Interviewer: The target is an HPt domain-containing protein from the Patescibacteria group: MEIDQKVKDLMDKLKKLEKGEPLDLSSDEDLSIAIMNLISIEEHLFFSAEKTGKVKFYQLLQEVREMRKELLKMIIKDYEGEAWCLSKHLLAASMRLMEVGTKALTRGEEKQAYDFFKKAYDLYNLFWGINLKVVKPEEINQNEIKKNKETPINYVKNDFLSNLSRIIGKMFDCCRE

The starting design is a 63-residue minibinder: NEAQFSPAGHAASMRFGRQNWKLLLRYFRARERMWDQGKSEEALERAYKDWVRQMRAVPERNQ

Co-folded model of the target and the binder:
Amino acid sequence: MEIDQKVKDLMDKLKKLEKGEPLDLSSDEDLSIAIMNLISIEEHLFFSAEKTGKVKFYQLLQEVREMRKELLKMIIKDYEGEAWCLSKHLLAASMRLMEVGTKALTRGEEKQAYDFFKKAYDLYNLFWGINLKVVKPEEINQNEIKKNKETPINYVKNDFLSNLSRIIGKMFDCCRE
Amino acid sequence: NEAQFSPAGHAASMRFGRQNWKLLLRYFRARERMWDQGKSEEALERAYKDWVRQMRAVPERNQ
Repeated sequence: MEIDQKVKDLMDKLKKLEKGEPLDLSSDEDLSIAIMNLISIEEHLFFSAEKTGKVKFYQLLQEVREMRKELLKMIIKDYEGEAWCLSKHLLAASMRLMEVGTKALTRGEEKQAYDFFKKAYDLYNLFWGINLKVVKPEEINQNEIKKNKETPINYVKNDFLSNLSRIIGKMFDCCRE
Repeated sequence: NEAQFSPAGHAASMRFGRQNWKLLLRYFRARERMWDQGKSEEALERAYKDWVRQMRAVPERNQ
């Protein structure tokens, strides 16, 4: 339908920008998850270094940081400017929000957990929206989502980030096979 | 498909937040596909509660 055509148009645009290079979003997505894990390791190494005073933890932190930077360059299309400056932080925030949502589940707060999980998902897709240059209102606008007043969780939202996440999700689904 | 929402994710030592990220992506994308297929809000809520139940079956990790 309409969103599927928008997704197709965006995929065609990306293939043109890659100058005929293969577009492998599934591999790029797996790599972004690995990068989120490396960011978590960097945070742990930093706190371990501060807690123990052992120089080896700072040395390991630097090694992991350089590895993460090299891997991030493999998936960022324009690593100069704002996309580069925001990318690590968006991925880090996404991971942290998922952890916060999981803690909410431990407290039995299923609705609050859903809200945290949704935010984590939306920020992760914002990382891709910026990196794949999808963040333009005319490419994101969706107005077909309806609201059901009978559930306490609004599973279907019609806002900028939710619509971006629908588009990004379909782009990655197109590449999975 | 059982690897996507399976006990294997729970049994892999439950590295809090890391292994489950792929499951989060799959849940929200499945939810959007369900919506595209015309599934009801009740079906969407059931899918979320099923995912929550799988998450709760995994031992808790202290932060």

Where do they meet?

Designer: Each verdict on binding rests on a predicted interface, so structures and outcomes alike are computed, not measured. On the binder's first helix, Trp21, Leu24, Leu25 and Phe28 cover a hydrophobic target patch that includes Ile33, Met98, Phe117 and Tyr121. Further along, binder Arg29, Arg33 and Asp36 form salt bridges. The second helix lies against target Leu105, Glu110, Tyr114 and Phe117. Each design mutates the reference, meaning the best binder so far.

Interviewer: Following Arg18Phe, how does the binder compare with the start?

Designer: It is predicted to bind comparably, so the reference stays. On the first helix, arginine grazes target Ile33 and Asn37, while phenylalanine rests against Ile33 to no evident benefit.

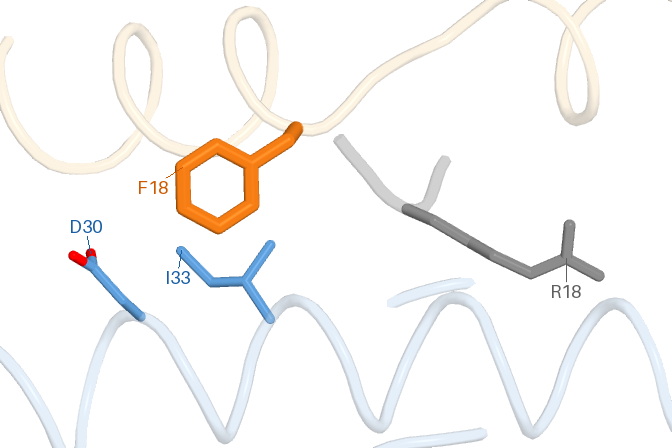
Arg18Phe near target Asp30 and Ile33, with the old side chain gray, the new one orange and target residues blue. These views use one predicted model apiece and draw its polar contacts as dashes; the text follows the consensus of the predictions, so the two can differ.

Interviewer: Does Arg18Leu with Arg29Tyr improve recognition of the target?

Designer: No, predicted recognition is unaffected, and neither is kept. Leu18 touches target Ile33. Tyr29 trades arginine's salt bridge to target Glu29 for a hydrogen bond and lies against Tyr121, Gly169 and Asp173, which may compensate.

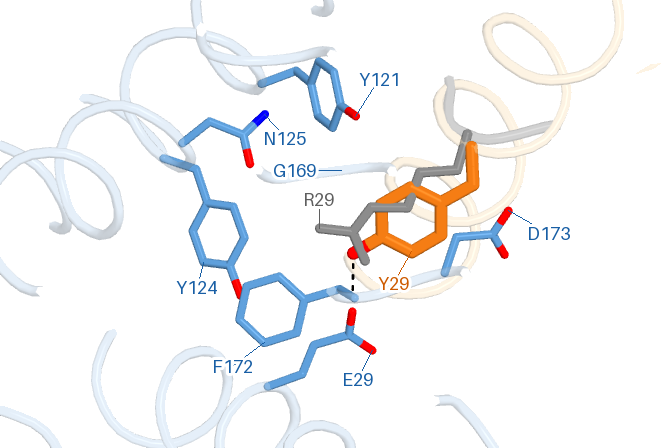
Arg29Tyr with target Glu29, Tyr121, Gly169 and Asp173.

Interviewer: Is binding lower or higher after Trp51Tyr?

Designer: Higher, by prediction, and this becomes the reference. Either ring on the second helix meets target Phe117. The smaller one may fit more comfortably, but the contacts don't explain the gain.

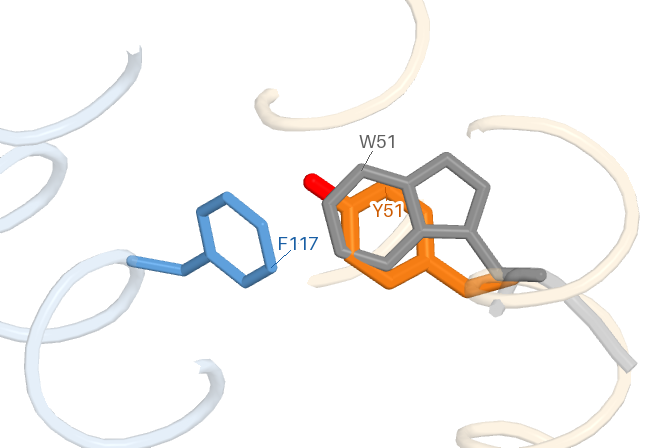
Trp51Tyr beside target Phe117.

Interviewer: How does Arg29Val compare with that reference?

Designer: It is predicted to bind far worse. Valine touches target Gly169, Cys174 and Cys175 but, being short and uncharged, cannot pair with Glu29. Salt bridges from binder Arg33 to target Asp173 and binder Asp36 to target Arg166 also go, suggesting that this whole charged stretch loosens.

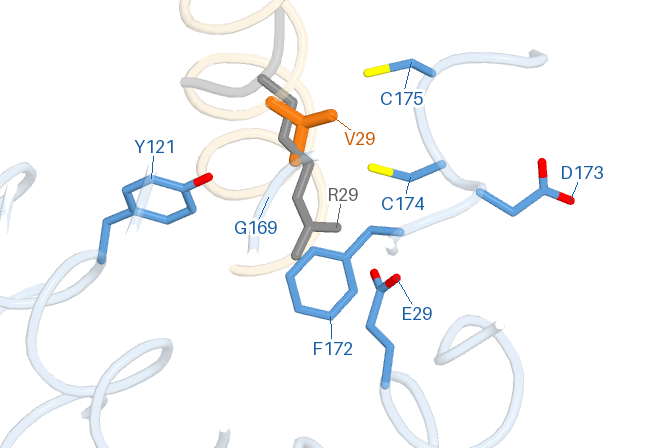
Arg29Val with target Glu29, Gly169, Cys174 and Cys175.

Interviewer: Do Leu24Arg and Arg29Lys together improve recognition?

Designer: No, predicted recognition worsens greatly, and the binder cannot be placed reliably. Leu24 normally nestles among target Met98, Phe117 and Tyr121, where burying a charge is probably costly. Arg29 changes too, though, so neither mutation takes the blame alone.

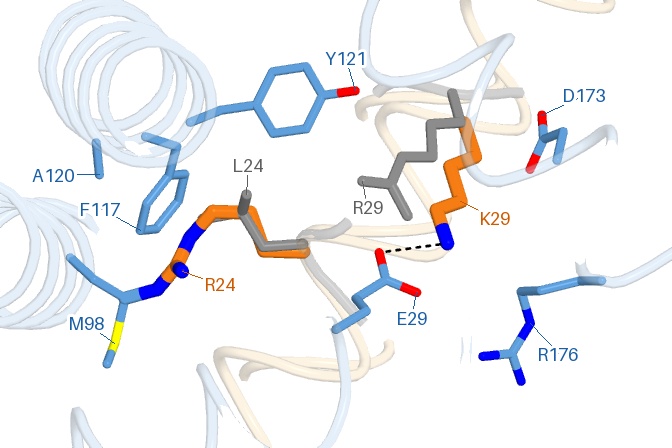
Leu24Arg and Arg29Lys with target Glu29, Met98, Phe117 and Tyr121.

Interviewer: Does Tyr48Asn lower or raise binding?

Designer: Predicted binding is much lower. From the second helix, tyrosine lies against target Glu110 and Tyr114 and hydrogen-bonds to the backbone there. Asparagine only touches Tyr114, apparently too short for the rest. Binder Lys49 also loses target Glu110, and binder Val52 loses Leu105. A new salt bridge from binder Arg61 to target Glu99 doesn't rescue the design.

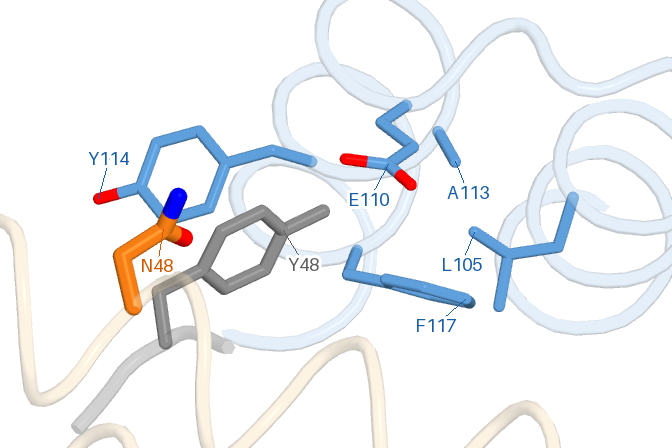
Tyr48Asn with target Leu105, Glu110 and Tyr114.

Interviewer: Following Arg29Val with Arg61Lys, how does the binder compare?

Designer: It is expected to bind worse than the reference. Valine again forfeits the bridge to target Glu29, and binder Asp36 again loses target Arg166. Neither side chain at binder position 61 holds a lasting contact, so it is unclear why this drop is milder than with valine alone.

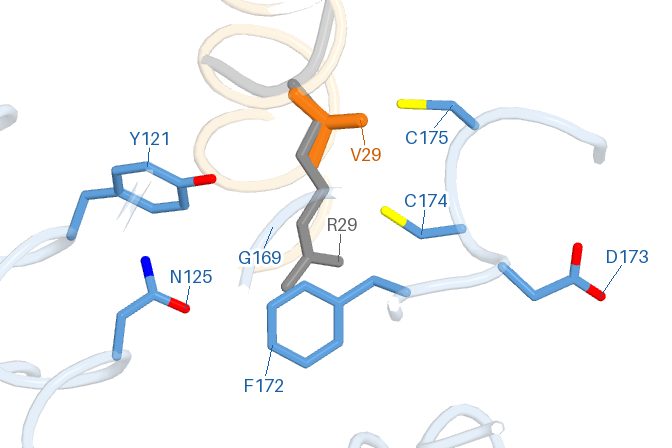
Arg29Val with target Gly169, Phe172 and Cys175.

Interviewer: Does Ala47Leu improve recognition?

Designer: No, modelled recognition is unaffected. Neither residue at this second-helix position steadily engages the target, so the extra hydrophobic surface seems to go unused.

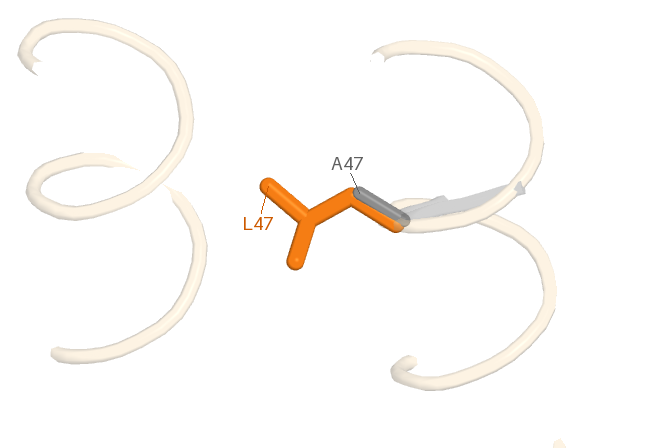
Ala47Leu, with no target residue close enough to draw.

Interviewer: Is binding lower or higher after Arg18His with Glu32Trp?

Designer: Neither, it is predicted to be essentially the same. His18 keeps the contact with target Ile33. Trp32, on the first helix, keeps target Arg166 and adds Val156, without a net gain for the pair. The reference still carries only Trp51Tyr.

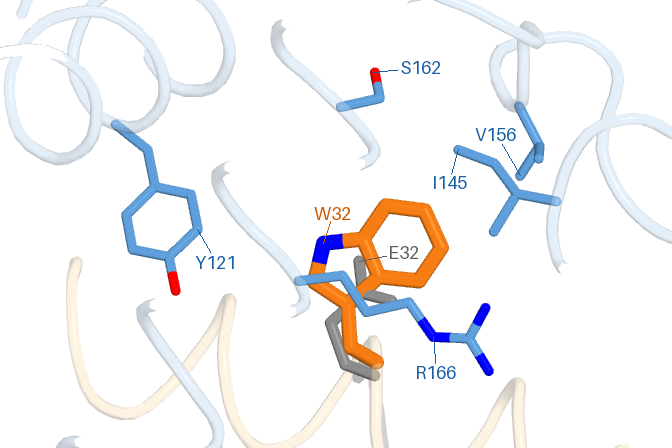
Glu32Trp with target Tyr121, Val156 and Arg166.

Interviewer: How does the binder fare with Asn20Lys?

Designer: It is predicted to bind better, and the mutation is kept. On the first helix, asparagine touches target Met98, while lysine also reaches Thr102. Its longer hydrocarbon stem plausibly covers more of the hydrophobic patch's edge.

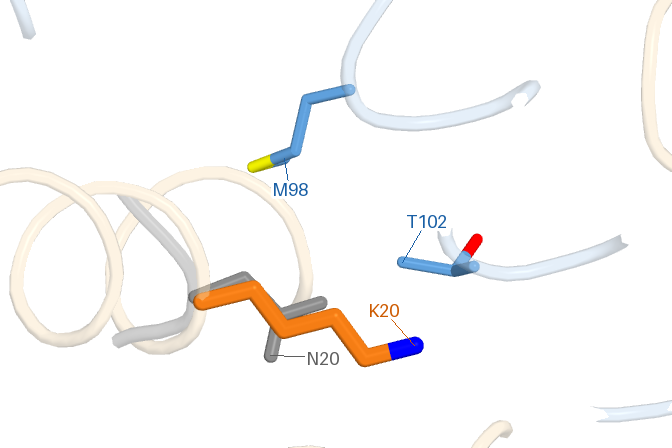
Asn20Lys with target Met98 and Thr102.

Interviewer: Do Leu25Phe and Phe28Val together improve recognition?

Designer: No, predicted recognition worsens sharply, with no dependable placement of the binder. Leu25 normally fits against target Glu29, Tyr121 and Tyr124, and Phe28 against target Tyr114, Phe117, Lys118 and Tyr121. Enlarging one may crowd the core while shrinking the other leaves a hollow, but their effects can't be separated.

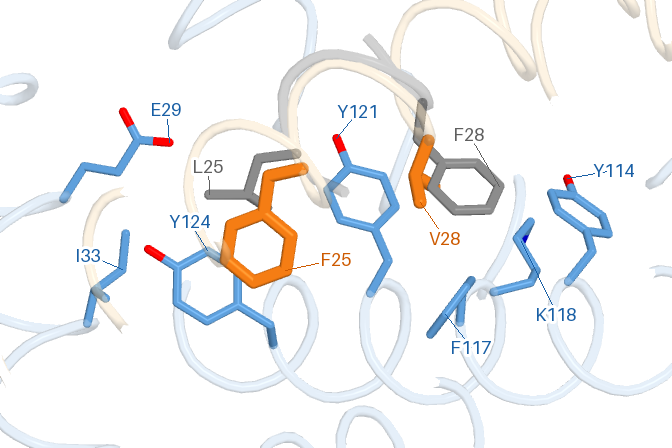
Leu25Phe and Phe28Val with target Tyr114, Phe117, Tyr121 and Tyr124.

Interviewer: Is binding lower or higher after Trp35Ile?

Designer: Neither, predicted binding hardly moves, so tryptophan stays. Late in the first helix, it touches target Lys157, whereas isoleucine finds no regular partner, so this ring at the rim seems to matter little. Binder Asp36 also loses its bridge to target Arg166, suggesting that this loss alone doesn't account for the Arg29Val results.

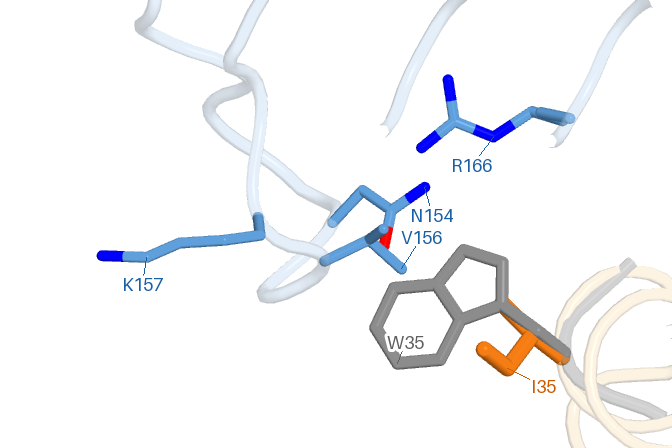
Trp35Ile with target Lys157 and Arg166.

Interviewer: Following Arg29Lys alone, how does the binder compare with the reference?

Designer: It is predicted to bind worse. Lysine keeps the salt bridge with target Glu29 but loses Gly169 and Phe172. Charge alone seems insufficient. Arginine's broad, flat tip offers both polar bonding and packing, as tyrosine's ring and hydroxyl may do.

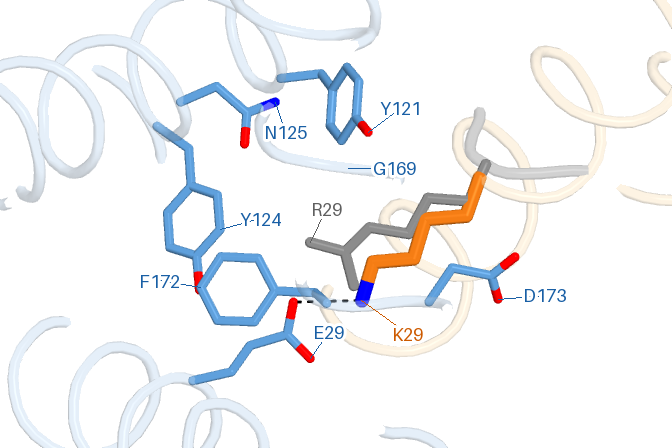
Arg29Lys with target Glu29, Gly169 and Phe172.

Interviewer: Do His10Leu and Pro59Leu together improve recognition?

Designer: Yes, predicted recognition improves, and both join the reference. On the first helix, Leu10 meets target Ile41 instead of Glu43 and His44. On the second, Leu59 reaches target Thr102, where proline has no stable contact. Binder Glu2 gains salt bridges with target Lys54 and Lys56, although binder Trp21 and Met55 lose some packing. The wider footprint may help, but neither leucine can be credited separately.

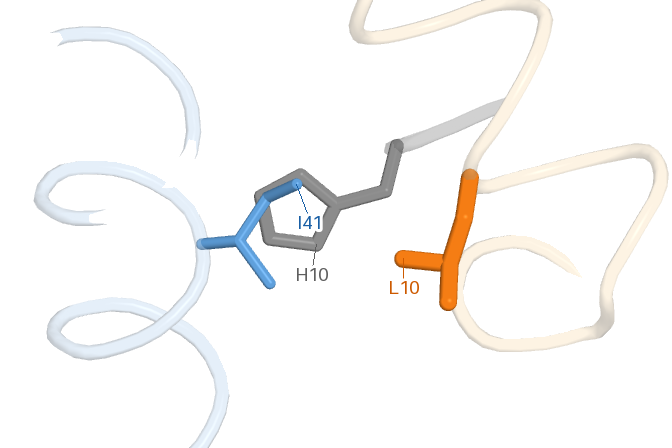
His10Leu beside target Ile41.

Interviewer: Is binding lower or higher after Trp21Asn?

Designer: Neither, computed binding is about the same, and tryptophan stays. Asparagine retains target Ile33 and Met98 but gives up Met36, Ser94 and Met95. Its new hydrogen bond to target Asn37 may offset that.

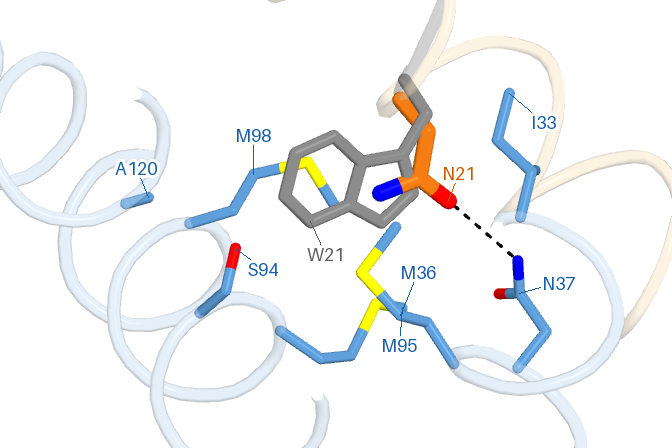
Trp21Asn with target Ile33, Asn37 and Met98.

Interviewer: Following Arg18Lys, how does the binder compare?

Designer: It is predicted to bind comparably, so arginine stays. In this reference, Arg18 pairs with target Asp30 and touches Ile33, while lysine only brushes Ile33 and Asn37. That salt bridge appears dispensable.

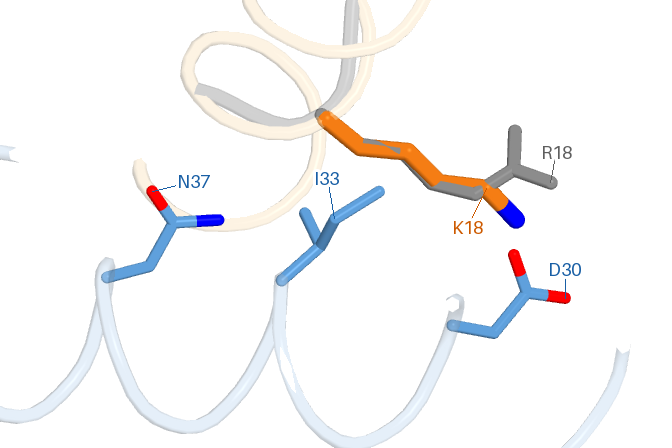
Arg18Lys with target Asp30, Ile33 and Asn37.

Interviewer: Does Glu41Asp improve recognition?

Designer: No, predicted recognition is unaffected. This second-helix position keeps its charge, and neither acid makes a persistent target contact.

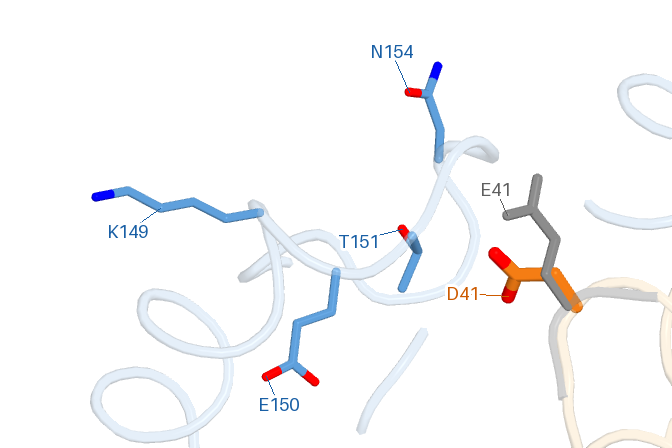
Glu41Asp with target Lys149, Glu150, Thr151 and Asn154.

Interviewer: Which design is best overall?

Designer: The one carrying His10Leu, Asn20Lys, Trp51Tyr and Pro59Leu, which has a confidently modelled interface and is predicted to bind far better than the start: NEAQFSPAGLAASMRFGRQKWKLLLRYFRARERMWDQGKSEEALERAYKDYVRQMRAVLERNQ

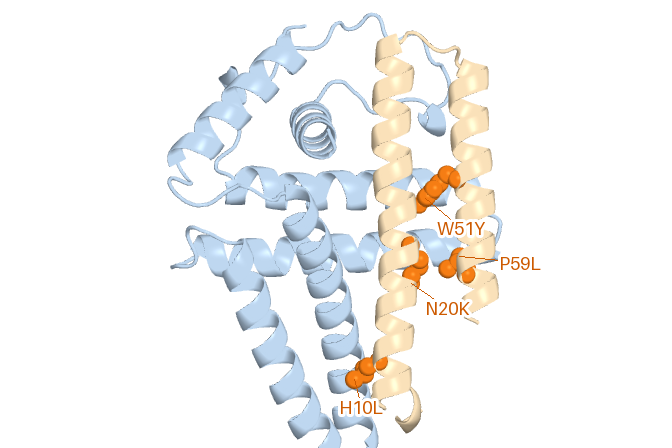
The final complex, with the target pale blue, the binder pale orange and side chains that differ from the start as orange spheres.

Interviewer: What does this target want from a binder?

Designer: The predictions favor keeping hydrophobic Leu24, Leu25 and Phe28 against the target's aromatic patch, Tyr48 reaching the backbone around target Glu110, and Arg29 both bonding to target Glu29 and packing nearby. They also favor tyrosine at binder position 51, lysine at 20, and leucines at 10 and 59 as a pair. Binder positions 18, 21, 32, 35, 41 and 47 tolerate the substitutions tried. The predictions argue against valine or lysine at 29 and asparagine at 48, and, from paired mutations only, against charging or reshaping the hydrophobic core.